A nanobody against a DUF2158 domain protein

The surface covered by this nanobody was made mostly of beta strands, with short loops at its margins. It belonged to a DUF2158 domain-containing protein from Burkholderiales, and it offered small side chains, exposed backbone and several acidic groups. All structures and binding effects here were computed estimates, which experiments would have to confirm.

The target sequence: MSKNAYIHSKVVYREGDGPNIIIPKGPCEIEETAQDVTISWADGDTHGATAIPISDFKRYVASKAIEILEPKPA

The starting nanobody, numbered sequentially along its chain: QVQLVESGGGSVQAGGSLRLSCAASGTLSGIQVMGWFRQAPGKEREGVAALLTRGTMTYYADSVKGRFTVSLDNAKNTVYLQMNSLKPEDTALYYCAAGRIRRGYYNEFDFADYWGQGTQVTVSA

Predicted starting complex, target first:
Amino acid sequence: MSKNAYIHSKVVYREGDGPNIIIPKGPCEIEETAQDVTISWADGDTHGATAIPISDFKRYVASKAIEILEPKPA
Amino acid sequence: QVQLVESGGGSVQAGGSLRLSCAASGTLSGIQVMGWFRQAPGKEREGVAALLTRGTMTYYADSVKGRFTVSLDNAKNTVYLQMNSLKPEDTALYYCAAGRIRRGYYNEFDFADYWGQGTQVTVSA
Repeated sequence: MSKNAYIHSKVVYREGDGPNIIIPKGPCEIEETAQDVTISWADGDTHGATAIPISDFKRYVASKAIEILEPKPA
Repeated sequence: QVQLVESGGGSVQAGGSLRLSCAASGTLSGIQVMGWFRQAPGKEREGVAALLTRGTMTYYADSVKGRFTVSLDNAKNTVYLQMNSLKPEDTALYYCAAGRIRRGYYNEFDFADYWGQGTQVTVSA
């Protein structure tokens, strides 16, 4: 299931020797799979999606660069 | 493992509408993205519209924004492309595709692991 999240500081991810992927500040959706977390965003003119390893995602959450948004309590 | 069957193509005059359907079957547990590509004669296949199967995000090529709408019926595992205000330049073979989001790339159309056979859309002036 996907969850809502918020990127508080620009996240830069690079897989191996590939180009840097920049995940912009703002709202996003995340989905955890077996070994990855997918992150998708669409905010005005910026849009994209990428996957990162679960370990990298956990580090970004621990550093508060990424905040997982809980559903609003009733 | 995943079978994709397109339908709904045909001929229409400019300004008209068509709705494409793509029924997915097989082992769908790893599918994160479904969407549509097209290929006109003599041109490269290009992404048209995509959606996340377990999220709310949808993506469109700039050339179709505001005219095309992608949607998913999860109960039927069927993705649709509603094409309005069609133009002759929309003439192409339209393919359904399904797959997953890759590490290190953020192009919303770089997901396709599975392809349908394609359905022809022809828009006459």

The nanobody met this surface through CDR2 and CDR3. Each variant was made from the working design, the best so far, and compared with it.

The first variant, E108I in CDR3, ranked far worse. The binder's glutamate had hydrogen-bonded to target H47, which an isoleucine side chain cannot do. No reliable binding pose emerged, so blaming the missing bond was an inference.

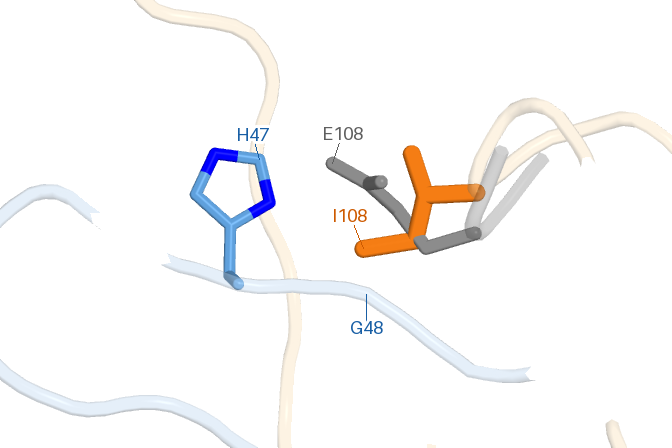
E108I overlaid on the earlier pose near H47 and G48, with the old side chain gray, the new one orange and target residues blue. In every panel, a dashed line is a polar contact in that particular model; some don't hold up in repeat predictions, and the text doesn't count them.

With Q32R, G104T and E108Q together, predicted affinity fell sharply and the pose became uncertain. Q32 in CDR1 had only grazed target E31, T33 and T38, while the backbone of G104 had bonded to target T50. Threonine may have constrained that backbone, but the three effects could not be separated.

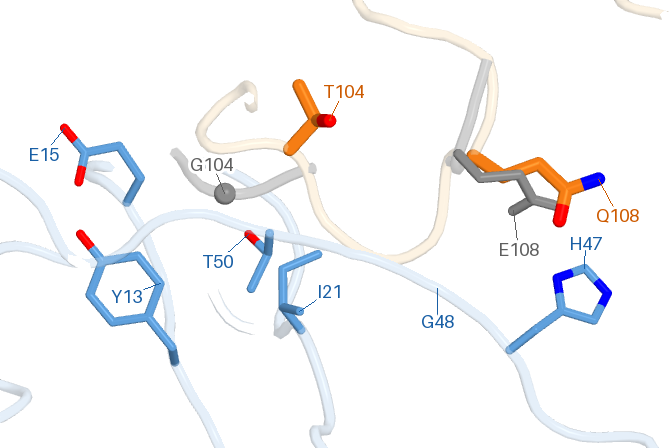
G104T and E108Q overlaid on the earlier pose, near target H47, G48 and T50.

The combination of R54N, M57E and Y105V was strongly disfavored by the calculation, yielding no dependable complex. In CDR2, it removed the salt bridge from R54 to target E31 and put an acid where M57 had touched target E29. Either was a plausible cost, as was a branched valine disturbing the backbone bond from Y105 to target T50.

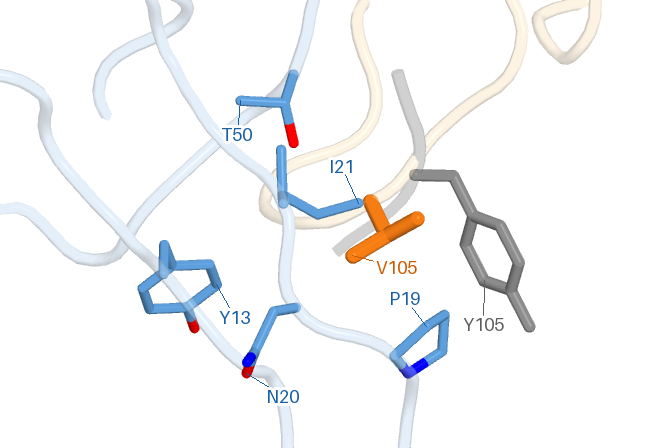
Y105V overlaid on the earlier pose, near target Y13, I21 and T50.

M57K alone was predicted to be very damaging. Methionine had rested against target E29, S40, W41 and A42. Lysine might seem a natural partner for E29, but it gave no settled pose, suggesting that this spot suited nonpolar contact better than a charge.

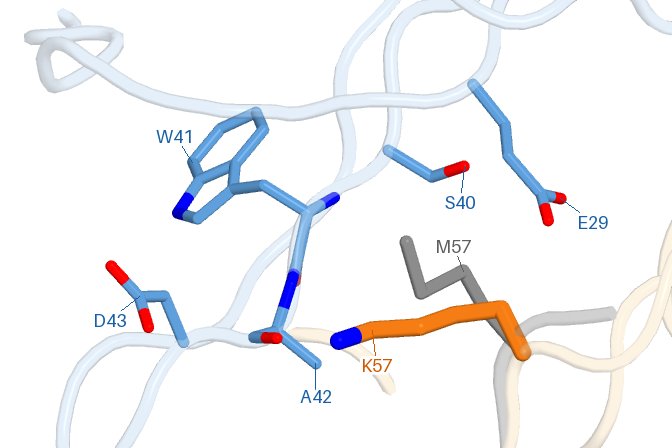
M57K overlaid on the earlier pose, among target E29, S40, W41 and A42.

For I101S in CDR3, predicted affinity dropped steeply. Isoleucine had covered target T38, A49 and T50, whose methyl groups suit a hydrophobic partner. Small, polar serine probably left that patch uncovered, though the complex was too uncertain to show it.

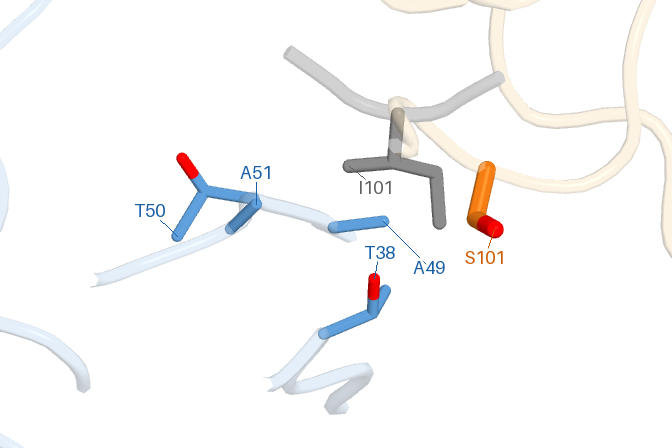
I101S beside target T38, A49, T50 and A51.

R103H was predicted to weaken binding greatly, and the nanobody could no longer be placed reliably. Arginine had formed a salt bridge with target D36 and lain against E15, A51 and P53. Histidine, shorter and mostly neutral, presumably supplied neither the reach nor the charge.

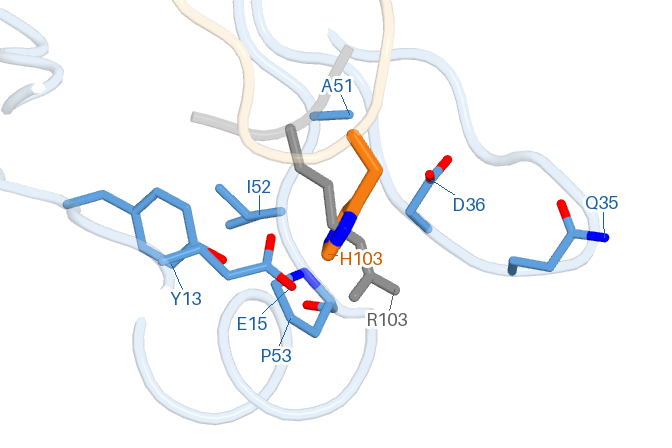
R103H near target E15, D36, A51 and P53.

Next came G104R, which ranked far worse and left the pose unresolved. Glycine had reached target T50 through its backbone. A large side chain may have crowded the loop or prevented a bend that glycine makes easily.

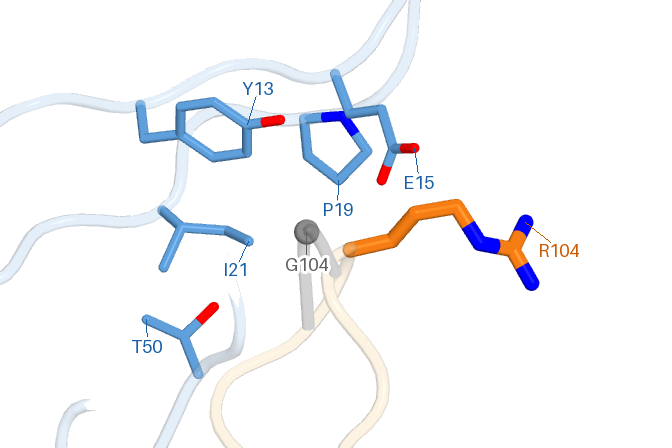
G104R near target Y13, E15, I21 and T50.

L52I, Y59F and G104D together were heavily disfavored, with no trustworthy pose. In CDR2, L52 had only brushed target S40, but Y59 had hydrogen-bonded to the backbone of target W41 and G48, using a hydroxyl that phenylalanine lacks. Because G104 changed too, the hydroxyl could not take the blame alone.

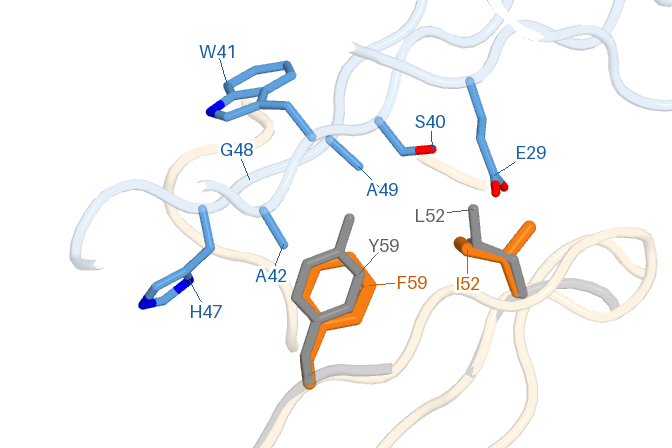
Y59F and L52I overlaid on the earlier pose, near target S40, W41, H47 and G48.

With M57L, Y105G and Y106Q, predicted affinity rose greatly, and this variant became the working design. Leucine kept nonpolar contact with target E29, S40 and W41, though not A42. G105 retained the backbone bond to target T50, which needed no tyrosine ring. Q106 touched target P19 and I21, whereas Y106 had touched I21 and W41 and bonded to the A49 backbone.

Elsewhere, the binder's L52 settled against S40, G104 gained a backbone bond with A51, and E108 met G48, while T56 eased away from E29 and R103 from D36. The loops seemed to have found a better fit, but no single mutation could be credited.

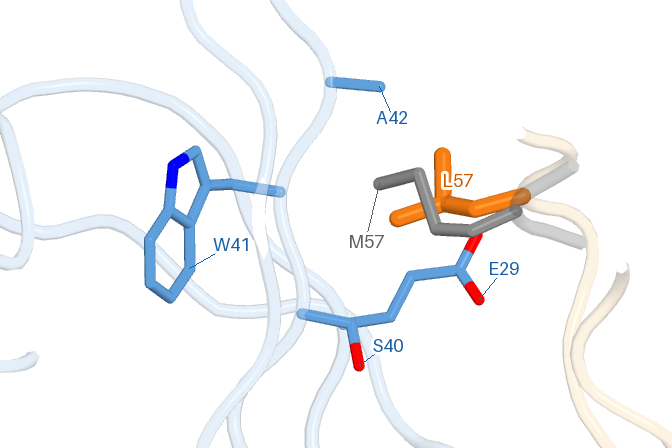
M57L beside target E29, S40, W41 and A42.

On that background, L57W, Y59K and G104W ranked far worse and produced no credible pose. Tryptophans replaced the leucine lying on target S40 and W41 and the glycine bonded to T50 and A51, while lysine displaced the ring against A42 and H47. Crowding was a likely contributor, though its source was unclear.

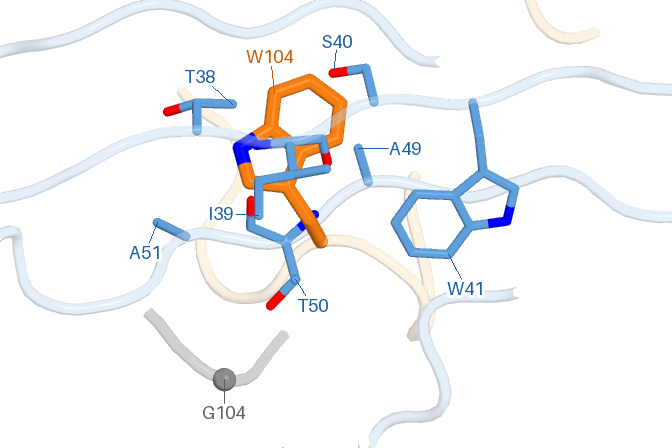
G104W overlaid on the earlier pose, near target T38, A49, T50 and A51.

R102G in CDR3 was predicted to be severely damaging, leaving the complex ill defined. R102 had contacted the target only through a backbone bond with A51, which glycine could also make. The contacts did not explain this result; perhaps the loop became too flexible.

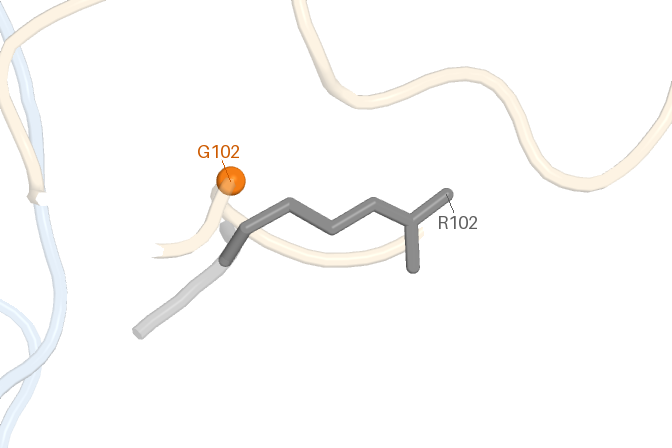
R102G overlaid on the earlier pose, with no target residue close enough to draw.

A112Y, also in CDR3, was predicted to be advantageous and was carried forward. Neither alanine nor tyrosine made steady contact with the target. Yet the binder's Q32 gained a hydrogen bond to E31, Q106 gained one to the I22 backbone, and R103 lay against D36 again. R102 and G104 lost their backbone bonds to A51, and G104 also lost its bond to T50. The benefit was presumably indirect, through the shape of the loop.

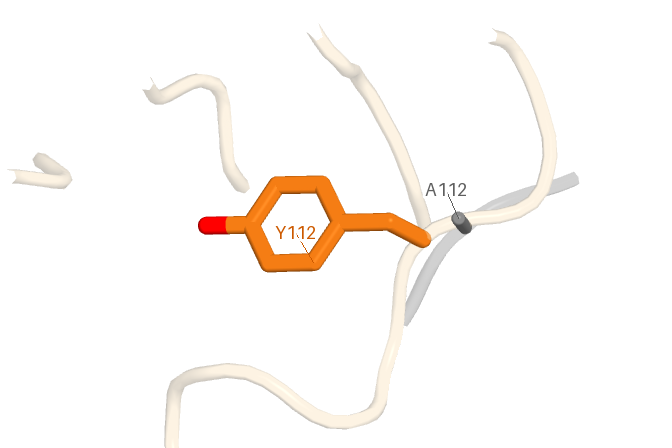
A112Y, with no target residue close enough to draw.

Y59L then ranked far worse than the new working design. Tyrosine had bonded to the backbone of target W41 and G48 and leaned on A42, H47 and G48; leucine touched only H47. The binder's N107 and E108 picked up contacts with A49, but E108 drew back from H47 and G48, and Q106 lost its bond to I22. Both ring and hydroxyl may have helped seat the neighboring loop.

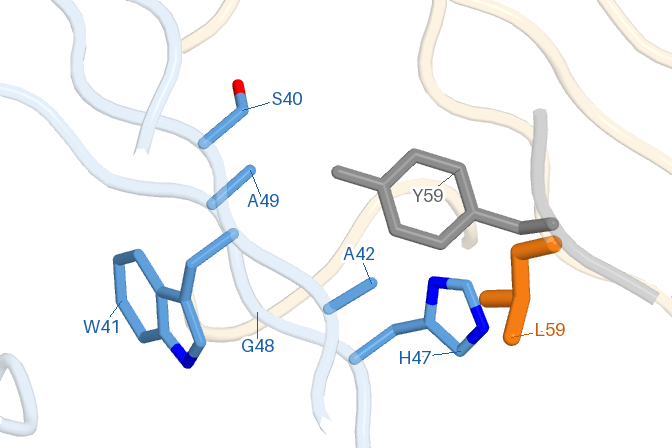
Y59L near target W41, A42, H47 and G48.

F111I in CDR3 was predicted to weaken binding substantially. Phenylalanine had touched target A49, and isoleucine touched G48 as well. Despite other new contacts, including a restored backbone bond from R102 to target A51, Q32 lost its bonds to target E31 and T38, and R54 lost its backbone pairing with S2. The ring may have supported the wider arrangement of the loops.

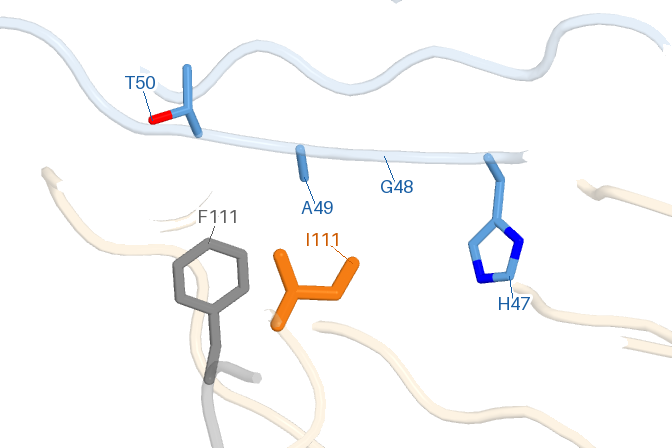
F111I near target H47, G48, A49 and T50.

With I101K, predicted affinity fell a long way and no stable pose was found. Lysine brought a charge to the patch of target T38, A49 and T50. Together with the serine result, this suggested that length could not substitute for hydrophobic bulk.

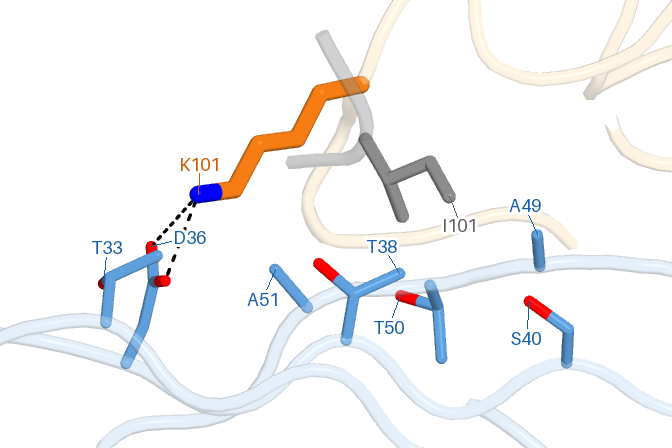
I101K near target D36, T38, A49 and T50.

The calculation strongly disfavored R103I, for which the binding mode was uncertain. By this stage arginine formed salt bridges with both target E15 and D36. Isoleucine might have touched A51 and P53, but it offered those acids no positive charge.

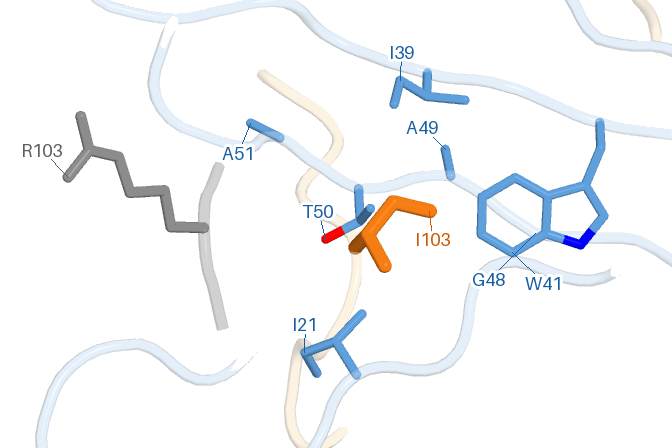
R103I overlaid on the earlier pose, with target I21, W41, T50 and A51 drawn.

E108Y ranked worse, though less drastically. Glutamate had bonded to target H47 and rested against H47 and G48. Tyrosine touched A49 instead, and the binder's Y59 loosened from G48. As with isoleucine, losing the histidine contact was the likely cost.

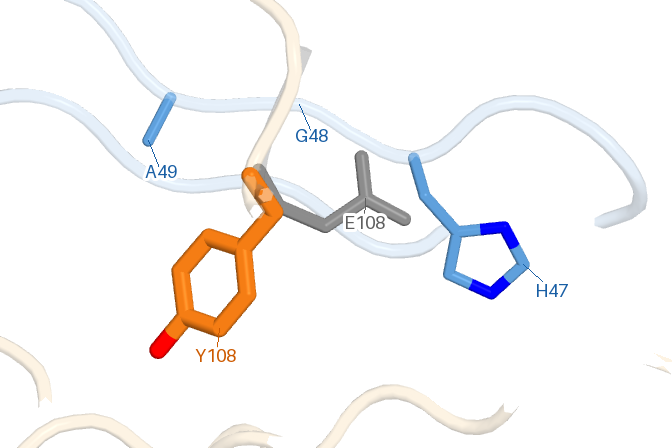
E108Y near target H47, G48 and A49.

R103E was predicted to be highly damaging and gave no convincing pose. It exchanged the arginine bridging target E15 and D36 for another acid, probably turning attraction into repulsion.

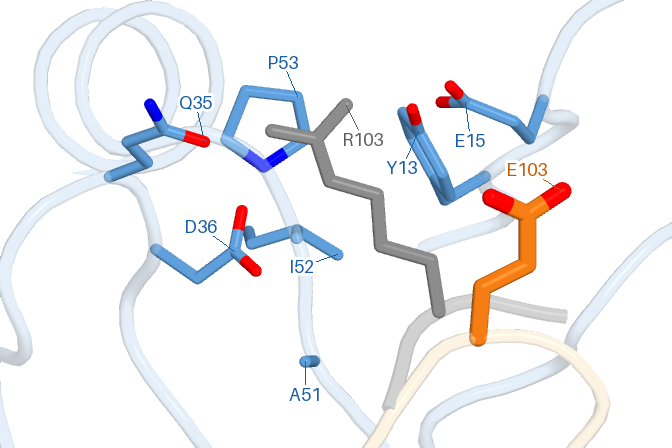
R103E overlaid on the earlier pose, near target E15, D36 and P53.

The best design overall carried M57L, Y105G, Y106Q and A112Y. It ranked far better than the start, with a confidently modelled interface.

Its sequence: QVQLVESGGGSVQAGGSLRLSCAASGTLSGIQVMGWFRQAPGKEREGVAALLTRGTLTYYADSVKGRFTVSLDNAKNTVYLQMNSLKPEDTALYYCAAGRIRRGGQNEFDFYDYWGQGTQVTVSA

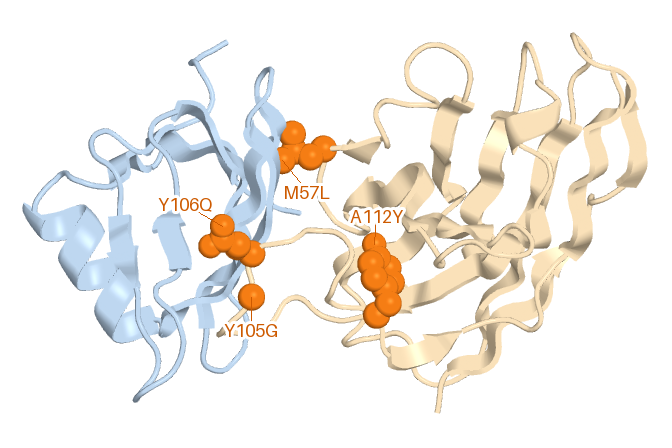
The final complex, with the target pale blue, the binder pale orange and side chains that differ from the start as orange spheres.

For this target, the predictions favored a long positive side chain at binder position 103, facing E15 and D36, and a hydrophobic one at 101, over T38, A49 and T50. They favored tyrosine at 59, reaching the backbone of W41 and G48, glutamate at 108 beside H47, and a moderately sized nonpolar residue at 57. R54 and Q32 engaged target E31, and T56 engaged E29, though none was tested alone.

Within CDR3, the predictions favored glycine at 104, arginine at 102, and aromatic rings at 111 and 112, apparently for shaping the loop. G105 and Q106 bonded to target T50, I22 and A49, but were favored only as a set with L57. The changes to avoid, by these calculations, were charge at 57 or 101, bulk at 104, and removal of the polar and charged groups at 59, 103 and 108.